# Side-chain changes in a minibinder against NusB

The target was the transcription antitermination protein NusB from Alphaproteobacteria.

Target sequence: MTQIRQMQRPRSVEAKTMARLGAVQALYQMEHAGTGVEAVIREFVDHRLGGEMDGSALHEADDEFFAAIVRGVVEGQRRIDPFIQRHLAEGWTLKRLDATARAILRAGLFELVSRPDIPWRTVVDEYVELANSFFEKGEAEPRFINAVLDATAKEVRADDFGQDGG

Starting minibinder sequence: MVKIPKGLSKEERRKILRKAAKEYLEKILEKNPELRKYPNIKVAVLATGKVSIMEPELPKIFMKRIKIEEVEQ

This is the structural model for those sequences.
């Protein structure tokens, strides 16, 4: 009777979206607070980021997927960041990019580069949706994020672009 | 609860939800007046009704699910 039931299929899709949102927030917080990756993951997982609980676990983020993204970005940053850097204007560094946009890009690029089990269209769509959720209409960041993710998908998932069913 | 007409695009849904999210942010600021000193609070609004409030210097992150009722119009 005391067991926590796992989320079902529709809720597992929402749980992964919430995990991605949480990962963006954790990466953002780590840059500004200087908090270590394991401490940030523990804080987020244990506290579920402020919000409404309706007495059901059905609204929880996928903790394992969240942690995989955050760890994967930190561990793979040297492989990931060059994909962002290529798209910056000459003389720009990653530090000058909006910090929210940088976090979105790092998480999305981690999935494109390191999670070939996740369809590239799903990854791009999820992180562009996050960009649209953080930035208002008319801001440049969603288009930049979309351009970087699209270009990276073409580069690192090239086999998928040559296949039927696209 | 926010009532959203069926058949709207994600962007149309986000426009409606941003209004509710601004009200939610204001309620947070009323309950946590020390947060008014942060000039760059960002509000993420997903078409699903998930709202997240983020600022680098916040002592914590606030998340809420806006409950949505889809209605015939």
């Amino acid at each position: 009777m005391t067991q926590i039931r796992q989320m079902q299929r529709p809720r597992s899709v929402e749980a992964k979206t919430m995990a991605r949102l949480g990962a963006v927030q954790a990466l953002y917080q780590m840059e500004h607070a200087g908090t270590g990756v394991e401490a940030v993951i523990r804080e987020f997982v244990d506290h579920r980021l402020g919000g409404e609980m309706d007495g059901s676990a059905l609204h929880e983020a996928d903790d394992e997927f969240f942690a995989a993204i955050v760890r994967g970005v930190v561990e793979g940053q040297r492989r990931i960041d060059p994909f962002i850097q290529r798209h910056l204007a000459e003389g720009w560094t990653l530090k000058r990019l909006d910090a929210t946009a940088r976090a979105i890009l790092r998480a999305g690029l981690f999935e494109l580069v390191s999670r070939p089990d996740i369809p590239w269209r799903t990854v791009v769509d999820e992180y562009v949706e996050l960009a649209n959720s953080f930035f208002e209409k008319g801001e440049a960041e969603p288009r930049f994020i979309n351009a970087v993710l699209d270009a990276t998908a073409k580069e690192v998932r090239a086999d998928d672009f040559g296949q039927d069913g696209g | 609860m926010v009532k959203i007409p069926k058949g709207l695009s994600k962007e149309e849904r986000r426009k409606i939800l941003r209004k509710a999210a601004k009200e939610y942010l204001e309620k947070i600021l009323e309950k946590n007046p020390e947060l008014r000193k942060y000039p760059n609070i960002k509000v993420a609004v997903l078409a699903t009704g998930k709202v997240s409030i983020m600022e680098p210097e916040l002592p914590k992150i606030f998340m809420k699910r806006i409950k949505i009722e889809e209605v015939e119009q």

All structures and binding effects described here came from computation, not measurement.

## Step 1: p.Ile53Glu

With p.Ile53Glu, recognition of the target was predicted to deteriorate sharply. The binder's Ile53, on strand 3, had no lasting contact with NusB, yet the glutamate variant could not be placed reliably, so lost contacts did not explain the result. Glutamate suits a strand less well than isoleucine and may have unsettled the fold. The starting design remained the current lead.

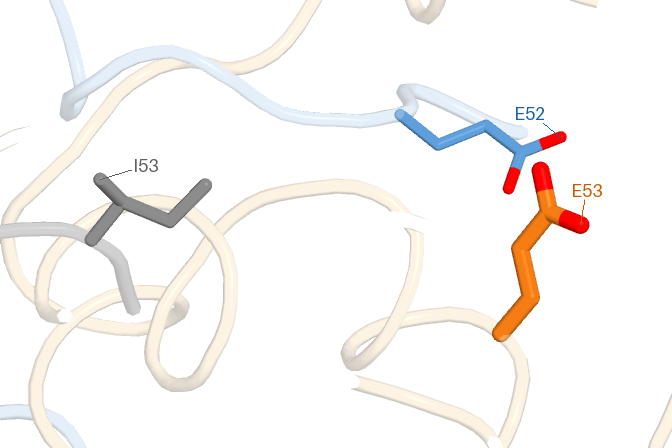
Close-up of p.Ile53Glu laid onto the earlier pose near target Glu52, with the old side chain gray, the new one orange and target residues blue. These views use one predicted model apiece and draw its polar contacts as dashes; the text follows the consensus of the predictions, so the two can differ.

## Step 2: p.Ser52Ile

The p.Ser52Ile variant was predicted to bind less tightly than the current lead. Ser52, on the binder's strand 3, had hydrogen-bonded to target Gln25, whereas the variant found no convincing binding position. Isoleucine is bulkier and has no hydroxyl, so it probably crowded a polar partner it could not satisfy. Serine stayed.

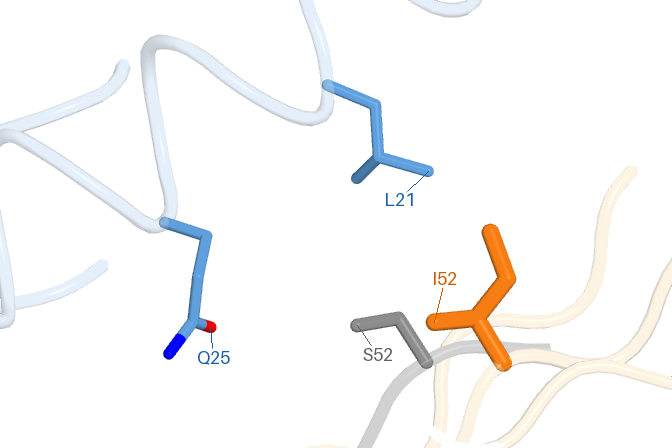
Close-up of p.Ser52Ile with target Leu21 and Gln25.

## Step 3: p.Leu46Tyr and p.Phe62Tyr

Given p.Leu46Tyr and p.Phe62Tyr together, the binder was expected to bind about equally well. On strand 2, Leu46 had only grazed target Met18, Leu21, Leu130 and Ser133, while the tyrosine rested against target Glu129 and Ser133. On strand 4, Phe62 had made no persistent contact, and its replacement just brushed target Gly51. The extra contact brought no net benefit, and neither change was kept.

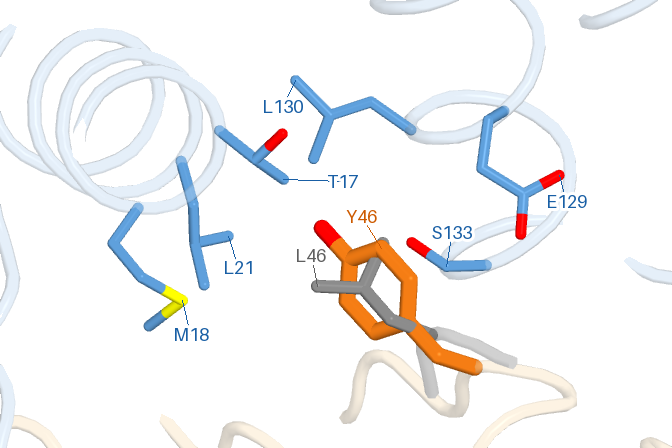
Close-up of p.Leu46Tyr with target residues including Met18, Leu21, Glu129 and Ser133.

## Step 4: p.Glu11Tyr

After p.Glu11Tyr, the target was predicted to be held about as tightly as before. The binder's Glu11, in helix 1, had skimmed target Lys137, and tyrosine lay more fully against it. An aromatic ring can cover a lysine's aliphatic stem, but that may only have made up for losing the attraction between opposite charges. The change was set aside.

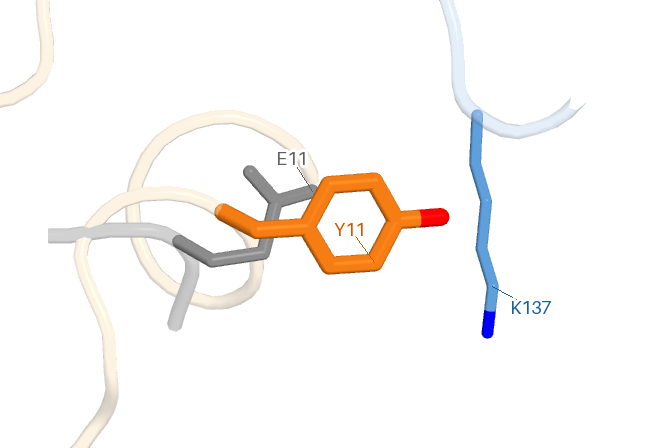
Close-up of p.Glu11Tyr with target Lys137.

## Step 5: p.Arg18Glu and p.Lys42His

The combination of p.Arg18Glu and p.Lys42His came out far behind the current lead in the predictions. Arg18, in the binder's helix 1, had hydrogen-bonded to the backbone of target Asn132, and Lys42, on strand 2, had formed a salt bridge with target Asp98. The variant had no trustworthy pose. Reversing one positive charge and largely removing another may have suited this acidic neighborhood poorly, although the two effects could not be separated. Both changes were dropped.

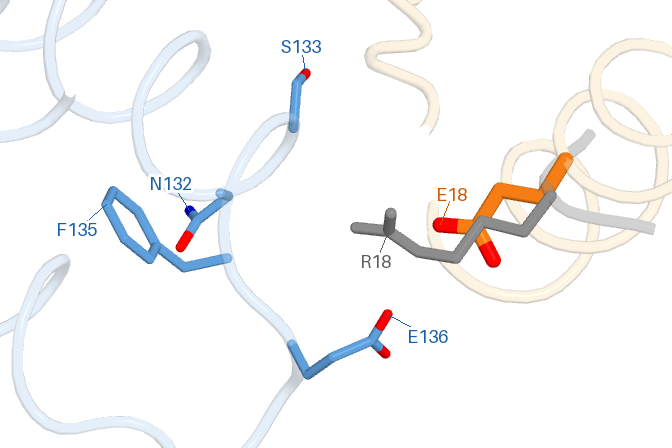
Close-up of p.Arg18Glu with target Asn132, Ser133, Phe135 and Glu136.

## Step 6: p.Met63Ser

With p.Met63Ser, predicted recognition of the target improved greatly. Met63, on strand 4, had leaned on target Leu21 and shared a backbone hydrogen bond with target Gly51. Serine kept neither contact, but the pose shifted and the binder's Arg65 gained a salt bridge with target Glu14. The long methionine had probably held the binder in a less favorable position, so that giving up local contacts allowed a better overall fit. This variant became the current lead.

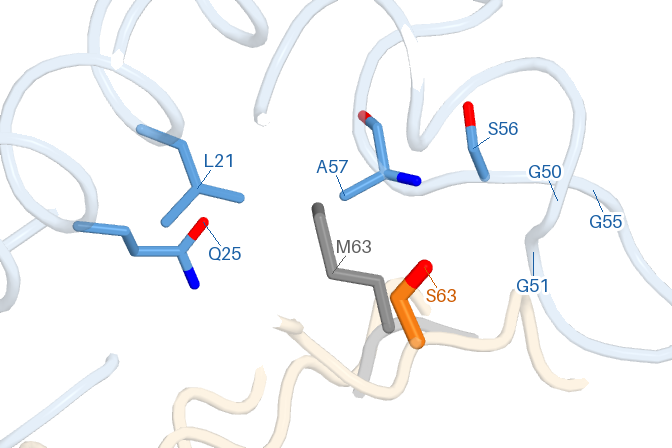
Close-up of p.Met63Ser with target residues including Leu21, Gln25 and Gly51.

## Step 7: p.Lys50Leu

The complex carrying p.Lys50Leu was computed to be much weaker than that of the current lead. In the shifted pose, the binder's Lys50, on strand 3, had lain against target Met18 and formed a salt bridge with target Glu60. With leucine, no dependable pose emerged. A shorter, purely nonpolar side chain might suit the methionine, but it offered nothing to the acidic residues nearby, which may explain the loss. The change was discarded.

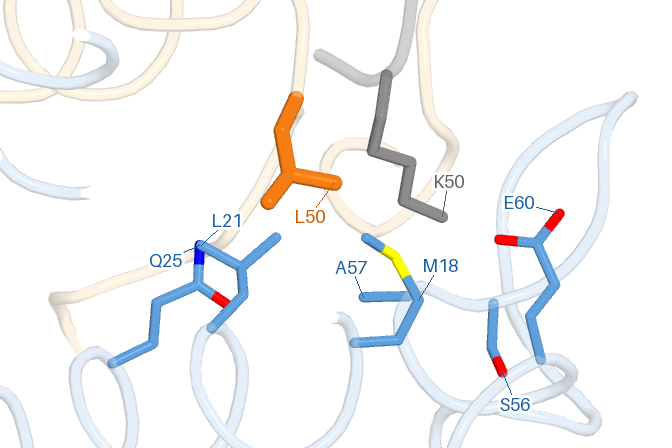
Close-up of p.Lys50Leu laid onto the earlier pose, with target residues including Met18, Leu21 and Glu60.

## Step 8: p.Lys50Trp and p.Pro59Gly

Given p.Lys50Trp and p.Pro59Gly, the binder was predicted to bind far better. Trp50 gave up the salt bridge to target Glu60, but kept the contact with target Met18 and hydrogen-bonded to target Glu14. Unlike leucine, tryptophan combines a broad nonpolar face with a hydrogen-bond donor. On strand 4, Pro59 had made backbone hydrogen bonds to target Gln29 and His47, whereas glycine only grazed Gln29.

Elsewhere, the binder's Asn40 gained a backbone hydrogen bond to target Tyr28 and contact with target His32, and its Lys42 settled against target Phe134. The binder's Met54 lost touch with target Tyr28, and its Arg65 lost a salt bridge to target Glu60. Glycine's flexibility may have eased this rearrangement, but neither change could be credited alone. Both entered the current lead.

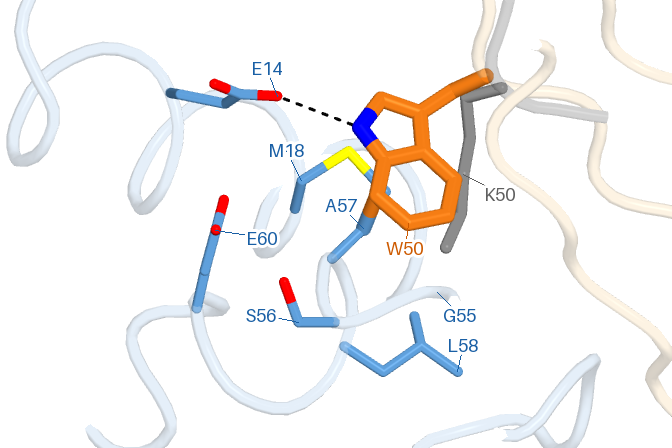
Close-up of p.Lys50Trp with target residues including Glu14, Met18 and Glu60.

## Step 9: p.Lys42Asn and p.Glu70His

Once p.Lys42Asn and p.Glu70His were introduced, the modelled hold on the target was about the same. Like the lysine, the binder's Asn42 lay against target Tyr28 and Phe134, but it traded the salt bridge with target Asp98 for a hydrogen bond to target Thr100. On strand 5, Glu70 had scarcely reached target Met7, and histidine made no regular contact. A positive charge at position 42 therefore seemed dispensable when another polar contact replaced it. Neither change was carried forward.

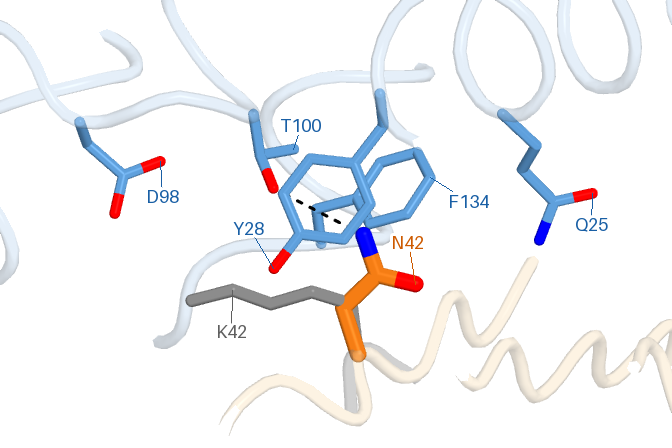
Close-up of p.Lys42Asn with target Gln25, Tyr28, Asp98, Thr100 and Phe134.

## Step 10: p.Val45Leu and p.Pro56Leu

The variant with p.Val45Leu and p.Pro56Leu was predicted to fall well behind the current lead. On strand 2, Leu45 preserved valine's backbone-to-backbone hydrogen bond with target Ser133 but lost the further backbone bonding to that residue. The binder's loop residue Pro56 had nestled against target Tyr28, Gln29 and His32, while leucine reached only Tyr28.

The pose moved, and the binder's Arg18 lost its hold on target Asn132, Phe135 and Glu136. Valine favors strands and proline stiffens loops, so either replacement could have disturbed the fit. Both were rejected.

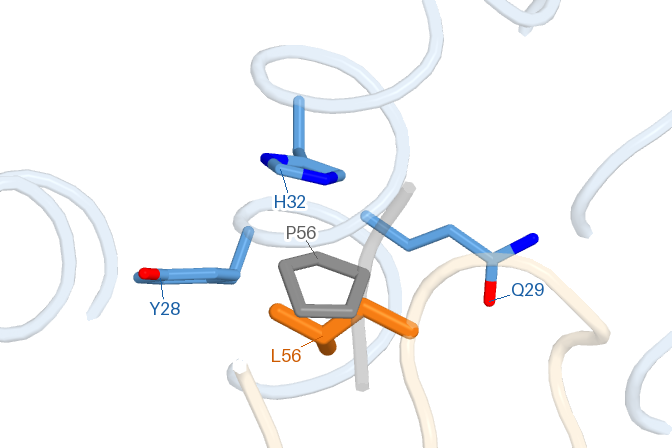
Close-up of p.Pro56Leu with target Tyr28, Gln29 and His32.

## Step 11: p.Ile68Leu

With p.Ile68Leu, recognition of the target was expected to continue essentially unaltered. Neither isomer at this position on the binder's strand 5 made sustained contact with NusB, so the swap had little at the interface to disturb. Isoleucine was retained.

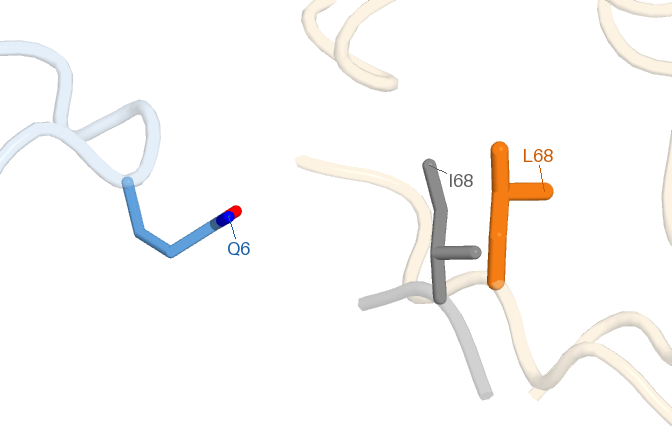
Close-up of p.Ile68Leu with target Gln6.

## Step 12: p.Met54Gln

The p.Met54Gln variant was predicted to bind more tightly than the current lead. Met54, on the binder's strand 3, had rested against target Gln25 and Gln29. Glutamine lost the Gln29 contact but stayed against Gln25 and added a hydrogen bond to its backbone. An amide of similar length to methionine apparently suited this polar patch better. The change joined the current lead.

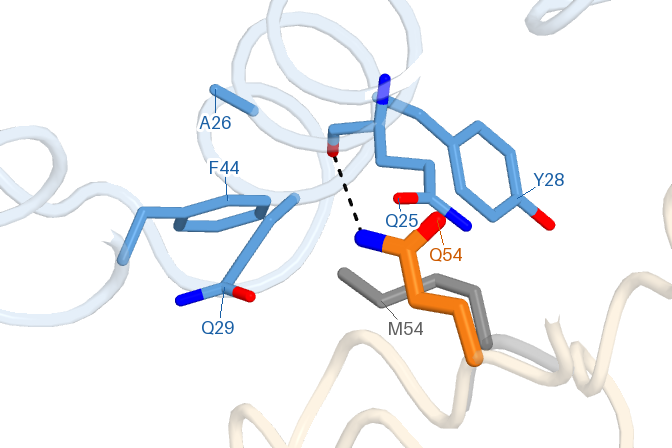
Close-up of p.Met54Gln with target Gln25, Ala26, Tyr28, Gln29 and Phe44.

## Step 13: p.Arg18Ser

Given p.Arg18Ser, the binder was computed to bind about equally well. Its Arg18 had hydrogen-bonded to the backbone of target Asn132 and Phe135 and lain along target Glu136, and serine kept none of this. These probably exposed contacts evidently contributed little. That suggested the loss in step 5 arose from the introduced negative charge, the histidine or their combination, more than from the missing arginine. The current lead kept Arg18.

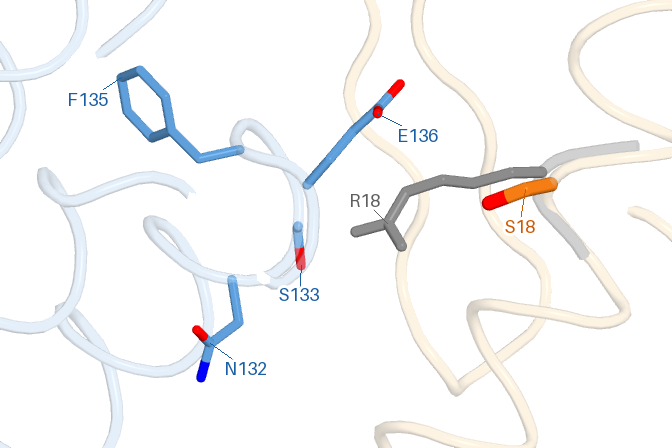
Close-up of p.Arg18Ser with target Asn132, Ser133, Phe135 and Glu136.

## Step 14: p.Arg14Glu and p.Val45Asp

After p.Arg14Glu and p.Val45Asp, the target was predicted to be held far more weakly. The binder's Arg14, in helix 1, had formed a salt bridge with target Glu129 and rested on target Asn132, hydrogen-bonding to its backbone. Its Val45 had bonded through the backbone to target Ser133. The variant could not be positioned with any certainty. Glutamate would be expected to repel Glu129, and aspartate is a poor strand former, so either might have been responsible. Neither was kept.

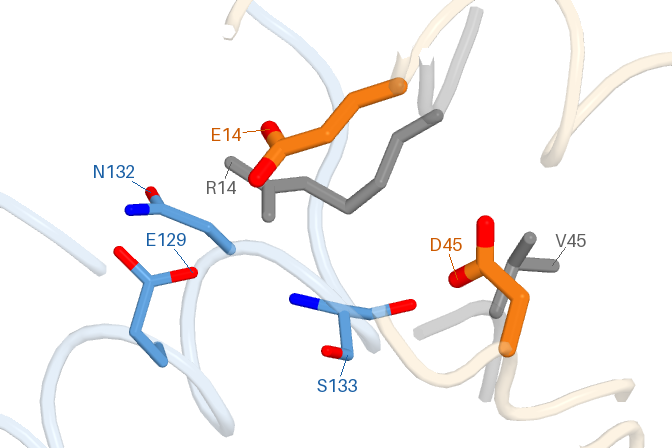
Close-up of p.Arg14Glu and p.Val45Asp laid onto the earlier pose, with target Glu129, Asn132 and Ser133.

## Step 15: p.Ile61Leu

In the predictions, p.Ile61Leu finished far behind the current lead. Ile61, on the binder's strand 4, had fitted against target Gln25 and Phe44, and leucine maintained neither contact. The binder's Lys22 gained a salt bridge with target Glu136, while its Arg18 lost the bond to the backbone of target Phe135. Since the isomers differ only in branching, this site appeared to depend on shape as well as hydrophobicity. Isoleucine stayed.

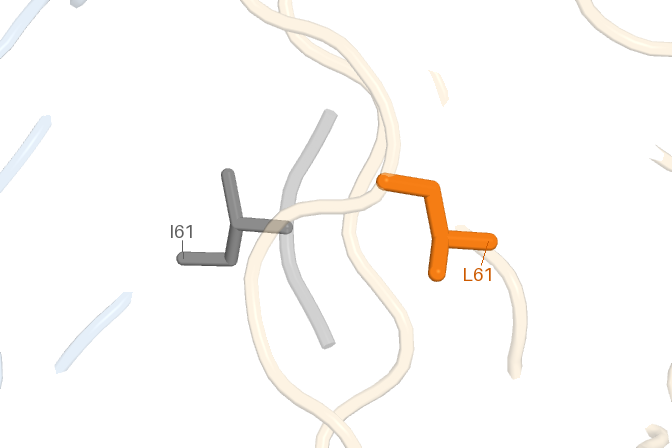
Close-up of p.Ile61Leu with the old binder laid onto the new pose and no target residue near enough to be drawn.

## Step 16: p.Leu58Lys

With p.Leu58Lys, modelled recognition of the target deteriorated. In the binder's loop, Leu58 had lightly brushed target Glu43, and lysine instead grazed target Gln29, forming no salt bridge. Further away, the binder's Asn40 lost its contacts with target Tyr28 and His32, and its Lys42 came away from that tyrosine. Leucine may thus have helped indirectly, by supporting the local structure. The change was not adopted.

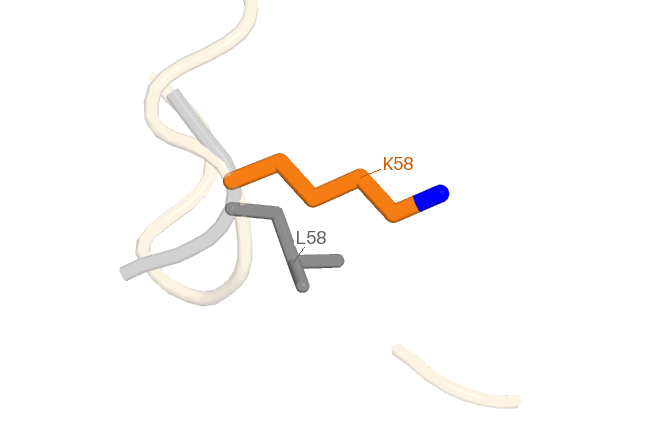
Close-up of p.Leu58Lys, with no target residue near enough to be drawn.

## Step 17: p.Lys10Arg and p.Val43Leu

The variant carrying p.Lys10Arg and p.Val43Leu was predicted to bind about as tightly as the current lead. Both basic residues at position 10, in helix 1, only skimmed target Glu129, and both aliphatic residues at position 43, on strand 2, only skimmed target Ser133 and Phe134. The binder's Lys22 gained a salt bridge with target Glu136, to no evident advantage. These conservative changes were left out.

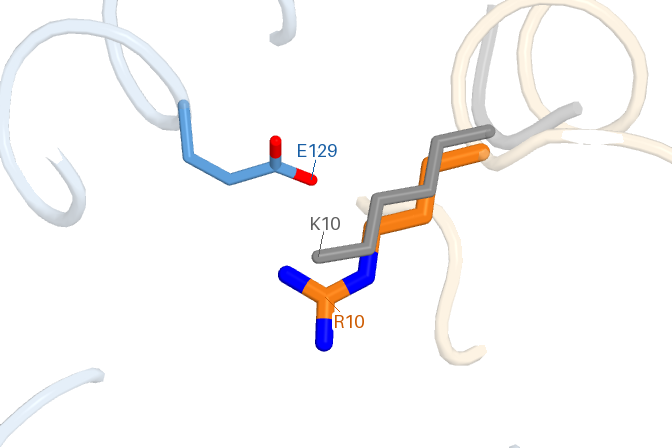
Close-up of p.Lys10Arg with target Glu129.

## The final design

The best design was the one from step 12, carrying p.Lys50Trp, p.Met54Gln, p.Pro59Gly and p.Met63Ser. It was predicted to bind far better than the starting design, with a confidently modelled interface.

Final sequence: MVKIPKGLSKEERRKILRKAAKEYLEKILEKNPELRKYPNIKVAVLATGWVSIQEPELGKIFSKRIKIEEVEQ

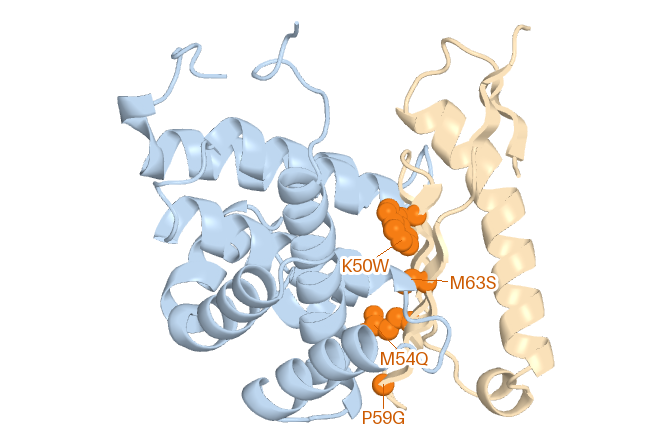
The whole final complex, with the target pale blue, the binder pale orange and side chains that differ from the start as orange spheres.

## What NusB wants from a binder

Around target Gln25, the predictions favored a small hydrogen-bonding serine at binder position 52, a glutamine at 54 and an isoleucine at 61, which also met target Phe44. At position 50, they favored a side chain able both to cover target Met18 and to engage a nearby carboxylate, with tryptophan, alongside Gly59, doing best. A small serine at 63 was preferred to methionine, and came with a salt bridge from the binder's Arg65 to target Glu14.

The rest of the modelled interface relied on the binder's Val45 backbone against target Ser133, its Arg14 against target Glu129, and its Asn40, Lys42, Ala44 and Pro56 across target Tyr28, His32 and Phe134. The individual weight of these residues remained uncertain, and position 42 appeared to accept a neutral polar side chain. Binder positions 11, 18 and 68 tolerated tyrosine, serine and leucine, respectively.

The predictions argued against isoleucine at binder position 52, leucine at 50 or 61, glutamate at 53 and lysine at 58. On the evidence of paired changes only, they also discouraged acidic residues at 14, 18 and 45, histidine at 42, and leucine at 45 and 56. Overall, they favored matching shape and polar partners over simply adding contact.